The chemical problem at this site is that a binder must cover aromatic rings and greasy patches while also satisfying arginines, hydroxyl groups and exposed backbone. The target is an ASCH domain-containing protein, possibly just one domain of it, and the binder is a 65-residue minibinder.

Target sequence: MKTFVITLSKTFPRTHIHSGRETNFAHLLGNGLNLTEDGLKICRHKIHTVRTNLPLWEKRISEIQSGQAVLSIREWTGRPYGSPQKELARLTGSDGVGVQALKLKDLFSSTVIDGEKVELPDLAAHDGLSFSDWYDWFRKVDLRQPMAIIHFTKFRYGKTSDSRRSEKFSLGF

Starting binder: QDSSEFDEAVMALALAMRAAALAASGSSGDGSFSPEDLELFDDHTAEEQERAQKIFRKLMKKLSQ

A model of the two together, with the target as the first chain:
Amino acid sequence: MKTFVITLSKTFPRTHIHSGRETNFAHLLGNGLNLTEDGLKICRHKIHTVRTNLPLWEKRISEIQSGQAVLSIREWTGRPYGSPQKELARLTGSDGVGVQALKLKDLFSSTVIDGEKVELPDLAAHDGLSFSDWYDWFRKVDLRQPMAIIHFTKFRYGKTSDSRRSEKFSLGF
Amino acid sequence: QDSSEFDEAVMALALAMRAAALAASGSSGDGSFSPEDLELFDDHTAEEQERAQKIFRKLMKKLSQ
């Protein structure tokens, strides 16, 4: 069984205005995985992350959802690449692990994810960041390619459609 | 089979060399790294990461004499 990895940063990266300050992502992940829906409305949390290389993550998430792989969420215990990693969570398809495509025009405009208009501050909040911190994290990322929203929970953007209402039901099922 | 194992070894060596460069450049915490550098290992499975780390340790041991 394959193990795919998401490494959460303990501190903000070199290019960030808050470089070296704690992100608290491990704590926010714990909120995202353990709080009730009501708790998530009032507590900061991290229920997804955003990564480049959408085709890679689509394939990986498919393997997790089919039971062929697991997702290991980790952090470095010390210096990145110079210390061991610690596993924060081990997630399967039953936990709701998923992926949605994210195509950004810029870092200011709202976007559409599976038919839902999504404001970037709301996307950032689910990523465990204020909008200003999210902006600074992504300001040098190449936006020409779509990115992957990697979900740690069953939450999804744009889940309002009911496929039973399609014209395909004209045959009287 | 030999060509598939060779390709895997080349990719593991390339990853090991890049990880070694990142380890050497880091001073403290994630603040020494760009977001892309921090996510390098995540492009690989845990198994691929472990293979690369073994190659890296063998290389550094040989070079240090």

All structures and binding effects here are computed, not measured. Edits always refer to the binder, whose three helices are joined by loops.

What does D43N+F56W do to the starting design? D43, in helix 2, hydrogen-bonds through its backbone to target R60, while F56, in helix 3, has no steady contact. The candidate outperforms the start in silico and becomes the current lead. N43 keeps its bond and packs on target L56, and W56 reaches target Y81 and G82. A neutral amide may suit a leucine neighbour, and the larger ring may bridge a gap, but their contributions cannot be separated.

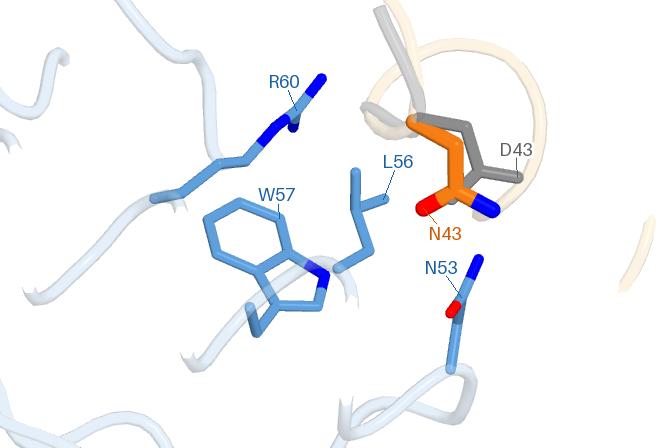
D43N near target L56, W57 and R60, with the old side chain gray, the new one orange and target residues blue. These views use one predicted model apiece and draw its polar contacts as dashes; the discussion ignores those that don't recur across predictions.

How does A21L+E39Q fare? A21, in helix 1, grazes target R79; E39, in helix 2, packs on target R51 and T52 and hydrogen-bonds to T52. The pair is expected to hurt badly, and no reliable binding pose emerges. Losing a negative charge beside arginine could matter, as could the leucine's bulk.

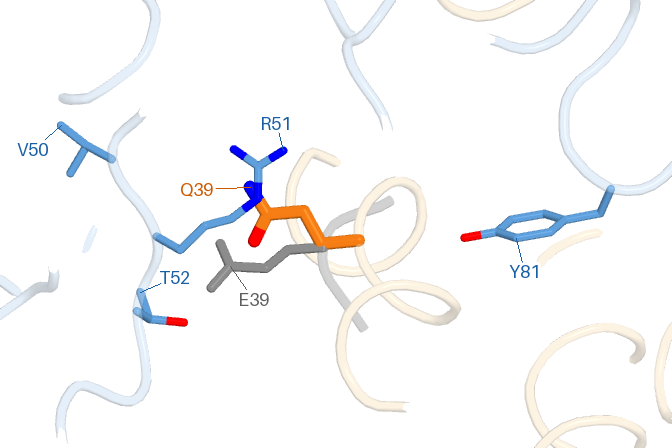
E39Q with target V50, R51, T52 and Y81.

What about F33W+E39D+D42S+N43A? F33, in the first loop, packs on target P80 and Y81 and pairs backbones with R14. In helix 2, E39 holds target T52 and N43 touches L56, while D42 lies against V5, I6 and T7, hydrogen-bonds to T7 and forms a salt bridge with R51. This candidate underperforms severely in silico and cannot be placed with confidence. Shortening three interface side chains probably strips away polar anchors, though the larger ring may also interfere.

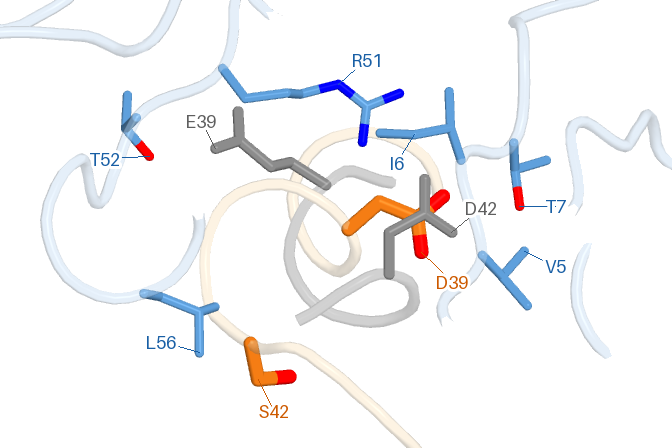
D42S and E39D, laid onto the earlier design's pose, near target T7, R51 and T52.

Does S32P+Q53R make a difference? Loop residue S32 brushes target R14 and R79, and Q53, in helix 3, packs on target W76 and hydrogen-bonds to the Y81 backbone. The computed result is essentially unchanged, so the current lead stays. P32 packs on target P13, and R53 keeps glutamine's contacts while adding a bond to the S83 backbone. Another long hydrogen-bond donor seems acceptable here, but the extra contacts bring no evident gain.

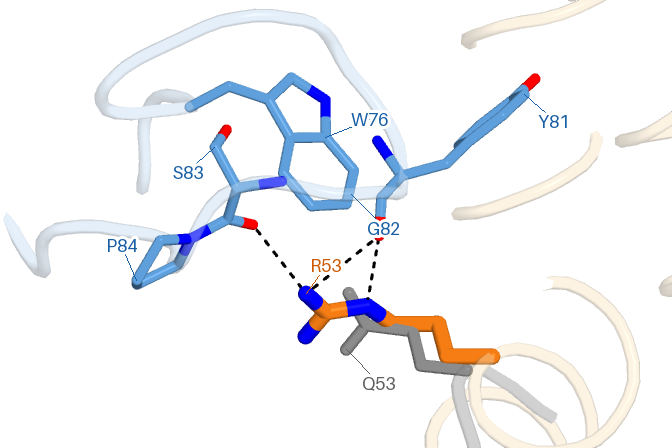
Q53R beside target W76, Y81 and S83.

Where does G29K+A46E take the design? G29, in the first loop, lies at the edge of target R79, and A46, in helix 3, rests on target T3. These edits are expected to help, and both are carried forward. E46 still packs on T3 and adds a salt bridge with target R74, whereas K29 has no steady partner. The new charge pair is the likeliest reason, although an effect of lysine on the loop remains possible.

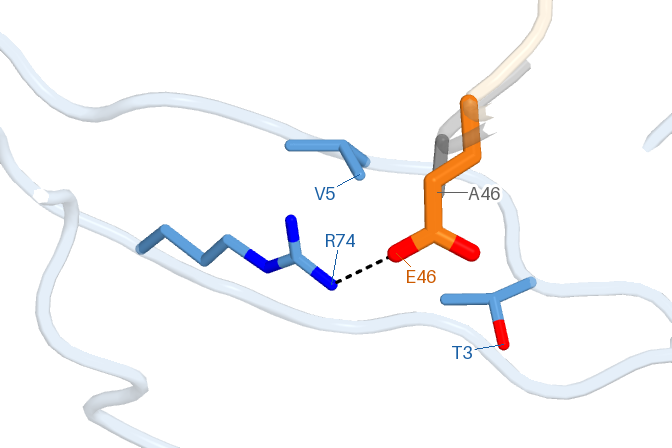
A46E with target T3, V5 and R74.

What happens with A20E+Q53M? A20, in helix 1, just reaches target Y81, whose backbone hydrogen-bonds with binder Q53. In silico, the candidate underperforms the current lead by a wide margin. M53 packs on target W76 but loses that bond, E20 finds no steady contact, and binder L38 slips off Y81. Methionine cannot donate the bond that glutamine and arginine make, which may explain the loss; a charge near the tyrosine ring could contribute too.

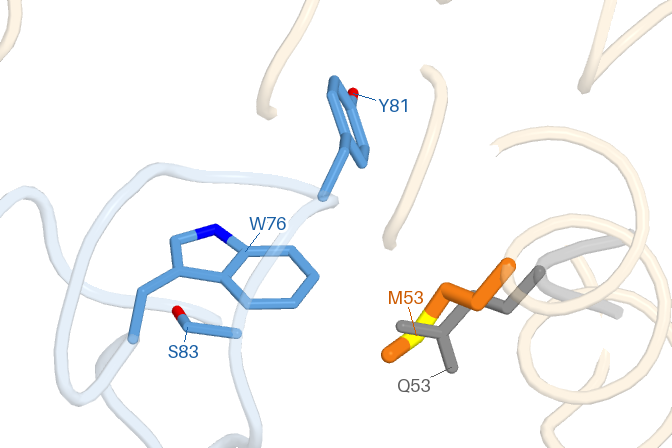
Q53M among target W76, Y81 and S83.

How does helix 1 respond to M17F+A24Q? M17 packs on target Y81, and A24 skims target R14. A large setback is expected, with no dependable pose. Both replacements are bulkier, and a rigid ring may fit against Y81 less easily than flexible methionine.

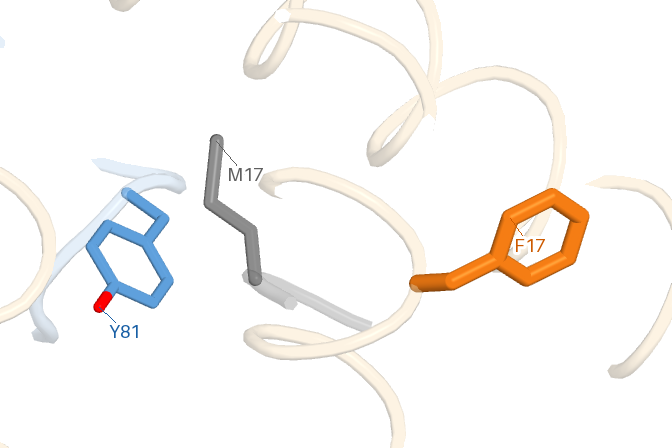
M17F, laid onto the earlier design's pose, beside target Y81.

What comes of G31E+D37T? Loop residue G31 has only marginal contact with target R79, and D37, in helix 2, hydrogen-bonds through its backbone to target Y81. The edits are expected to hurt greatly. Yet E31 packs on target P13, R14, S19 and G20 and pairs backbones with R14, while T37 keeps its bond and packs on Y81. Binder L38 loses its packing on Y81, but the contacts do not really explain so large a drop.

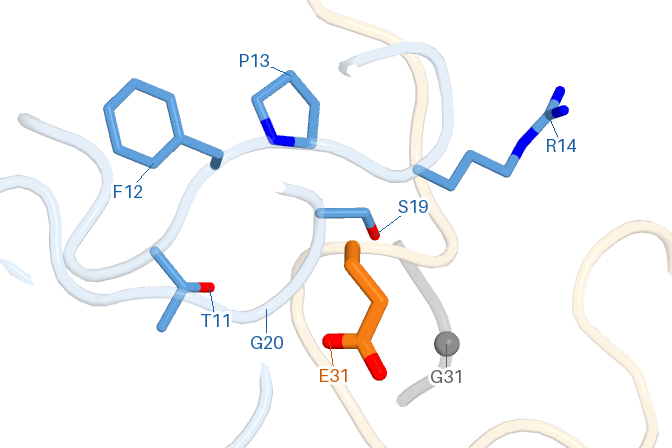
G31E, with the old binder laid onto the new pose, near target P13, R14, S19 and G20.

How does F33Q+D37I+E39Q+T45D compare? F33 covers target P80 and Y81, D37 bonds to Y81, and E39 holds R51 and T52; T45, in the second loop, hardly meets target R60. The candidate plainly underperforms in silico. Q33 gives up the packing and the backbone bond to target R14, I37 trades its bond for packing, and D45 stays peripheral. Binder P35 and L38 also lose nonpolar contacts. Since Q39 retains the bonds to target T52, lost packing is a plausible cause, though the missing charge may count too.

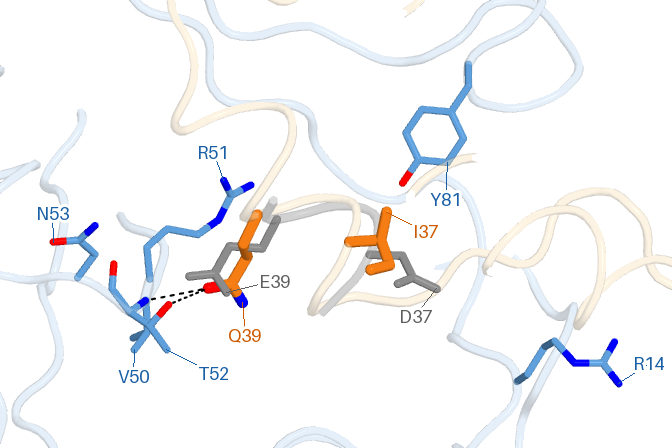
E39Q and D37I with target R51, T52 and Y81.

What if the edits are E39Q+F41S? Alongside E39 and its hold on target T52, F41 in helix 2 packs on target W76 and Y81. The pair is expected to hurt heavily and leaves the pose uncertain. An earlier candidate kept a pose with Q39, so suspicion falls mainly on serine, which is too small and polar to replace a ring between two aromatics.

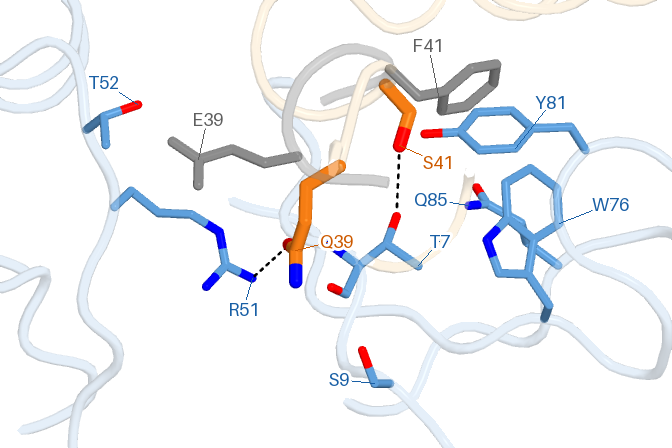
E39Q and F41S near target R51, T52, W76 and Y81.

What follows from S34G+L38P? Loop residue S34 lightly touches target P13 and R14, and L38, in helix 2, packs on target P80 and Y81. This candidate underperforms drastically in silico, with no trustworthy pose. Proline lacks the backbone NH that a helix uses, and glycine adds flexibility, so together they may unsettle helix 2.

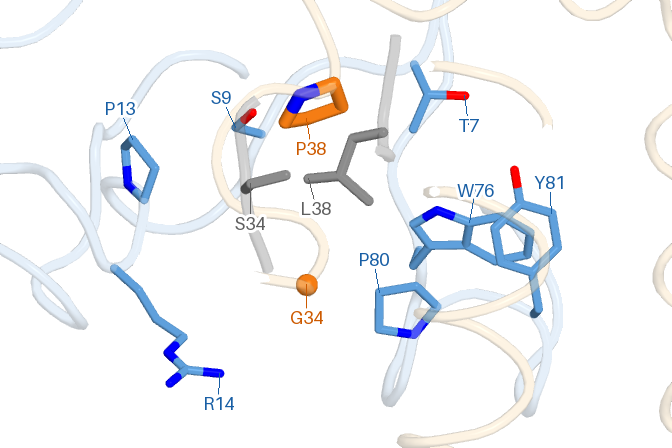
L38P and S34G with target P13, R14, P80 and Y81.

How does the complex respond to A20L+F33Y+D37N+F41Q? All four old residues meet target Y81: A20 faintly, D37 through its backbone, and F33 and F41 by packing, which extends to P80 and W76 respectively. The set is expected to hurt substantially, and no convincing pose is found. Losing the F41 ring is again a suspect, but the other edits disturb the same patch.

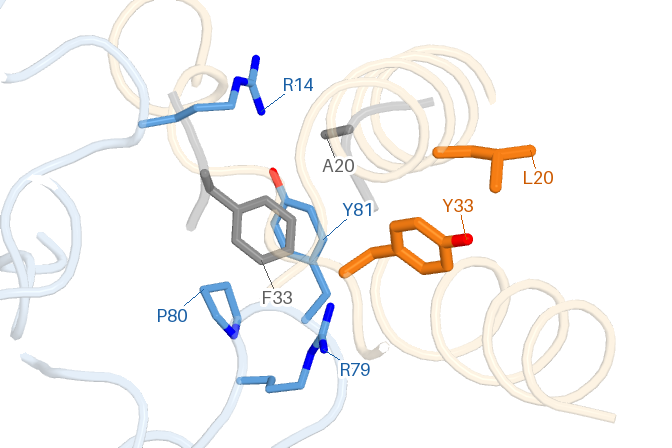
F33Y and A20L, laid onto the earlier design's pose, near target R79, P80 and Y81.

What is the effect of D42N+Q49V? D42 links target T7 and R51, while Q49, in helix 3, only grazes target V5. The candidate falls far behind in silico and has no settled pose. Asparagine keeps aspartate's size but cannot form the salt bridge, suggesting that the charge matters. Valine's poor fit in helices is another possibility.

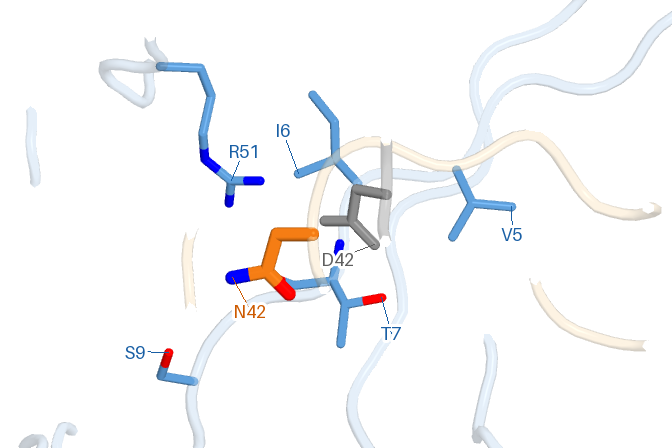
D42N beside target V5, I6, T7 and R51.

What does S27A+G31E+F33W+D42S bring? In the first loop, S27 has no steady contact, G31 brushes target R79, and F33 packs on P80 and Y81; D42 engages target T7 and R51. Serious harm is expected, and the binder cannot be positioned reliably. Serine again removes the carboxylate at 42, but G31E and F33W also appeared in earlier setbacks, so the blame cannot be assigned.

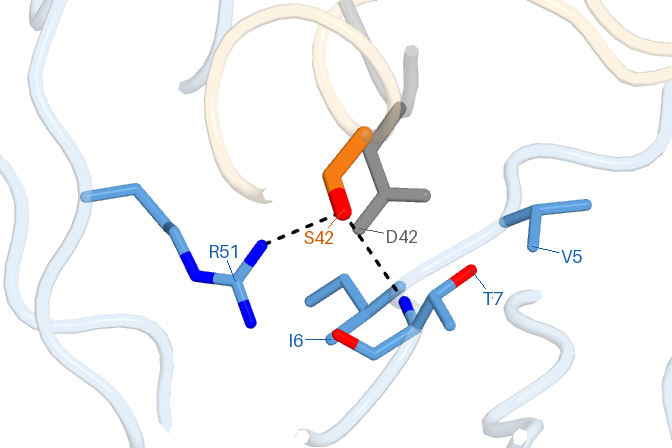
D42S with target V5, I6, T7 and R51.

How does A23K+S25I+F33L+L38N turn out? In helix 1, A23 skims target R14 and S25 has no steady contact. F33 and L38 both pack on target P80 and Y81, and F33 also pairs backbones with R14. The candidate outperforms the current lead in silico and takes its place. L33 keeps the packing without the backbone bond, N38 hydrogen-bonds to the backbone of target T7, and K23 and I25 remain peripheral. Leucine may be enough to cover the nonpolar patch while asparagine satisfies exposed backbone, though neither edit is tested alone.

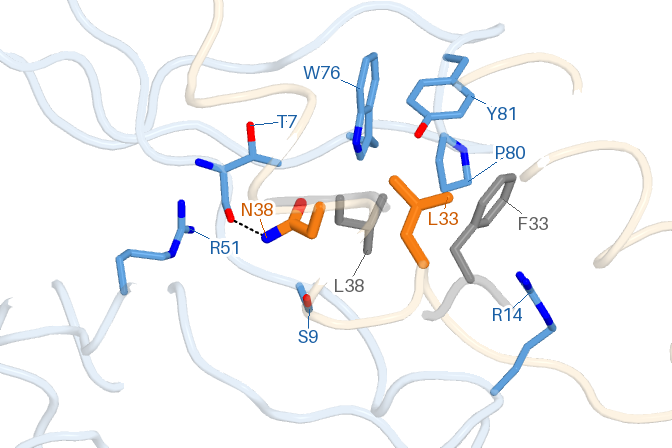
F33L and L38N near target T7, P80 and Y81.

What about K29N+E39D+F41M+Q53N? K29 lightly contacts target R14, H16 and S19, E39 holds R51 and T52, and F41 and Q53 both meet W76 and Y81. The candidate underperforms sharply in silico, lacking a credible pose. The shorter side chains at 39 and 53 may fall short of their hydrogen-bond partners, and methionine lacks the flat face of F41.

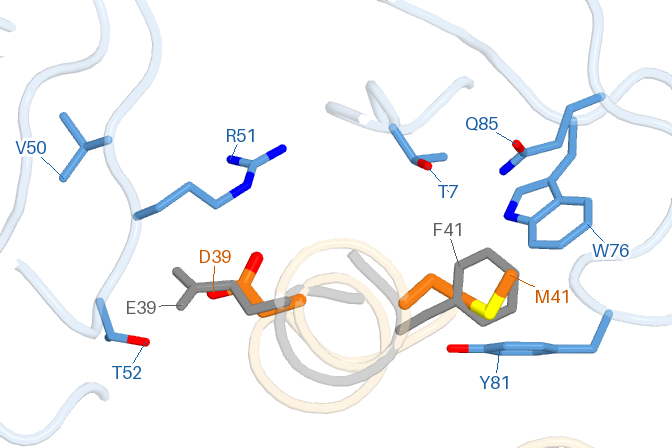
E39D and F41M with target R51, T52, W76 and Y81.

The best design overall carries A23K+S25I+G29K+F33L+L38N+D43N+A46E+F56W. It far outperforms the start in silico, and its interface is predicted with confidence.

Final binder: QDSSEFDEAVMALALAMRAAALKAIGSSKDGSLSPEDNELFDNHTEEEQERAQKIWRKLMKKLSQ

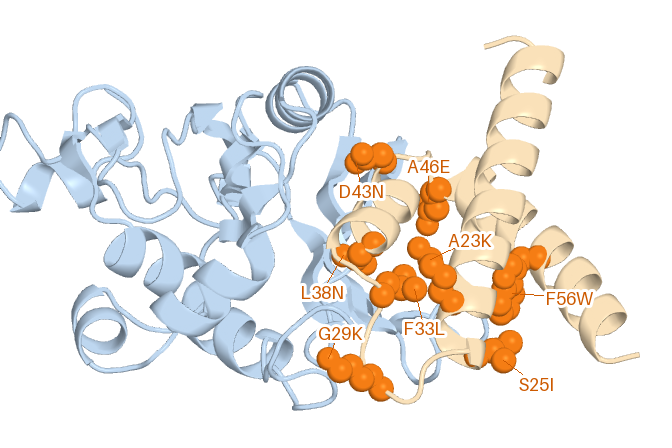
The final complex, with the target pale blue, the binder pale orange and side chains that differ from the start as orange spheres.

The predictions favor a binder that surrounds target Y81 with nonpolar side chains: phenylalanine at 41, which also meets W76, leucine or phenylalanine at 33, methionine at 17 and tryptophan at 56. Binder P35 adds packing on target P13 and W137. For the polar surface, they favor aspartate at 42 against target T7 and R51, glutamate at 39 for T52, and glutamate at 46 for R74. Position 53 appears to need a long donor for the target's Y81 backbone, while asparagines suit 38 and 43.

The predictions discourage removing the ring at 41, shortening or neutralizing the acids at 39 and 42, placing proline at 38, and enlarging the helix 1 alanines at 20, 21 and 24. Because every candidate combines edits, each preference is an inference, and added contacts alone do not guarantee better predicted binding.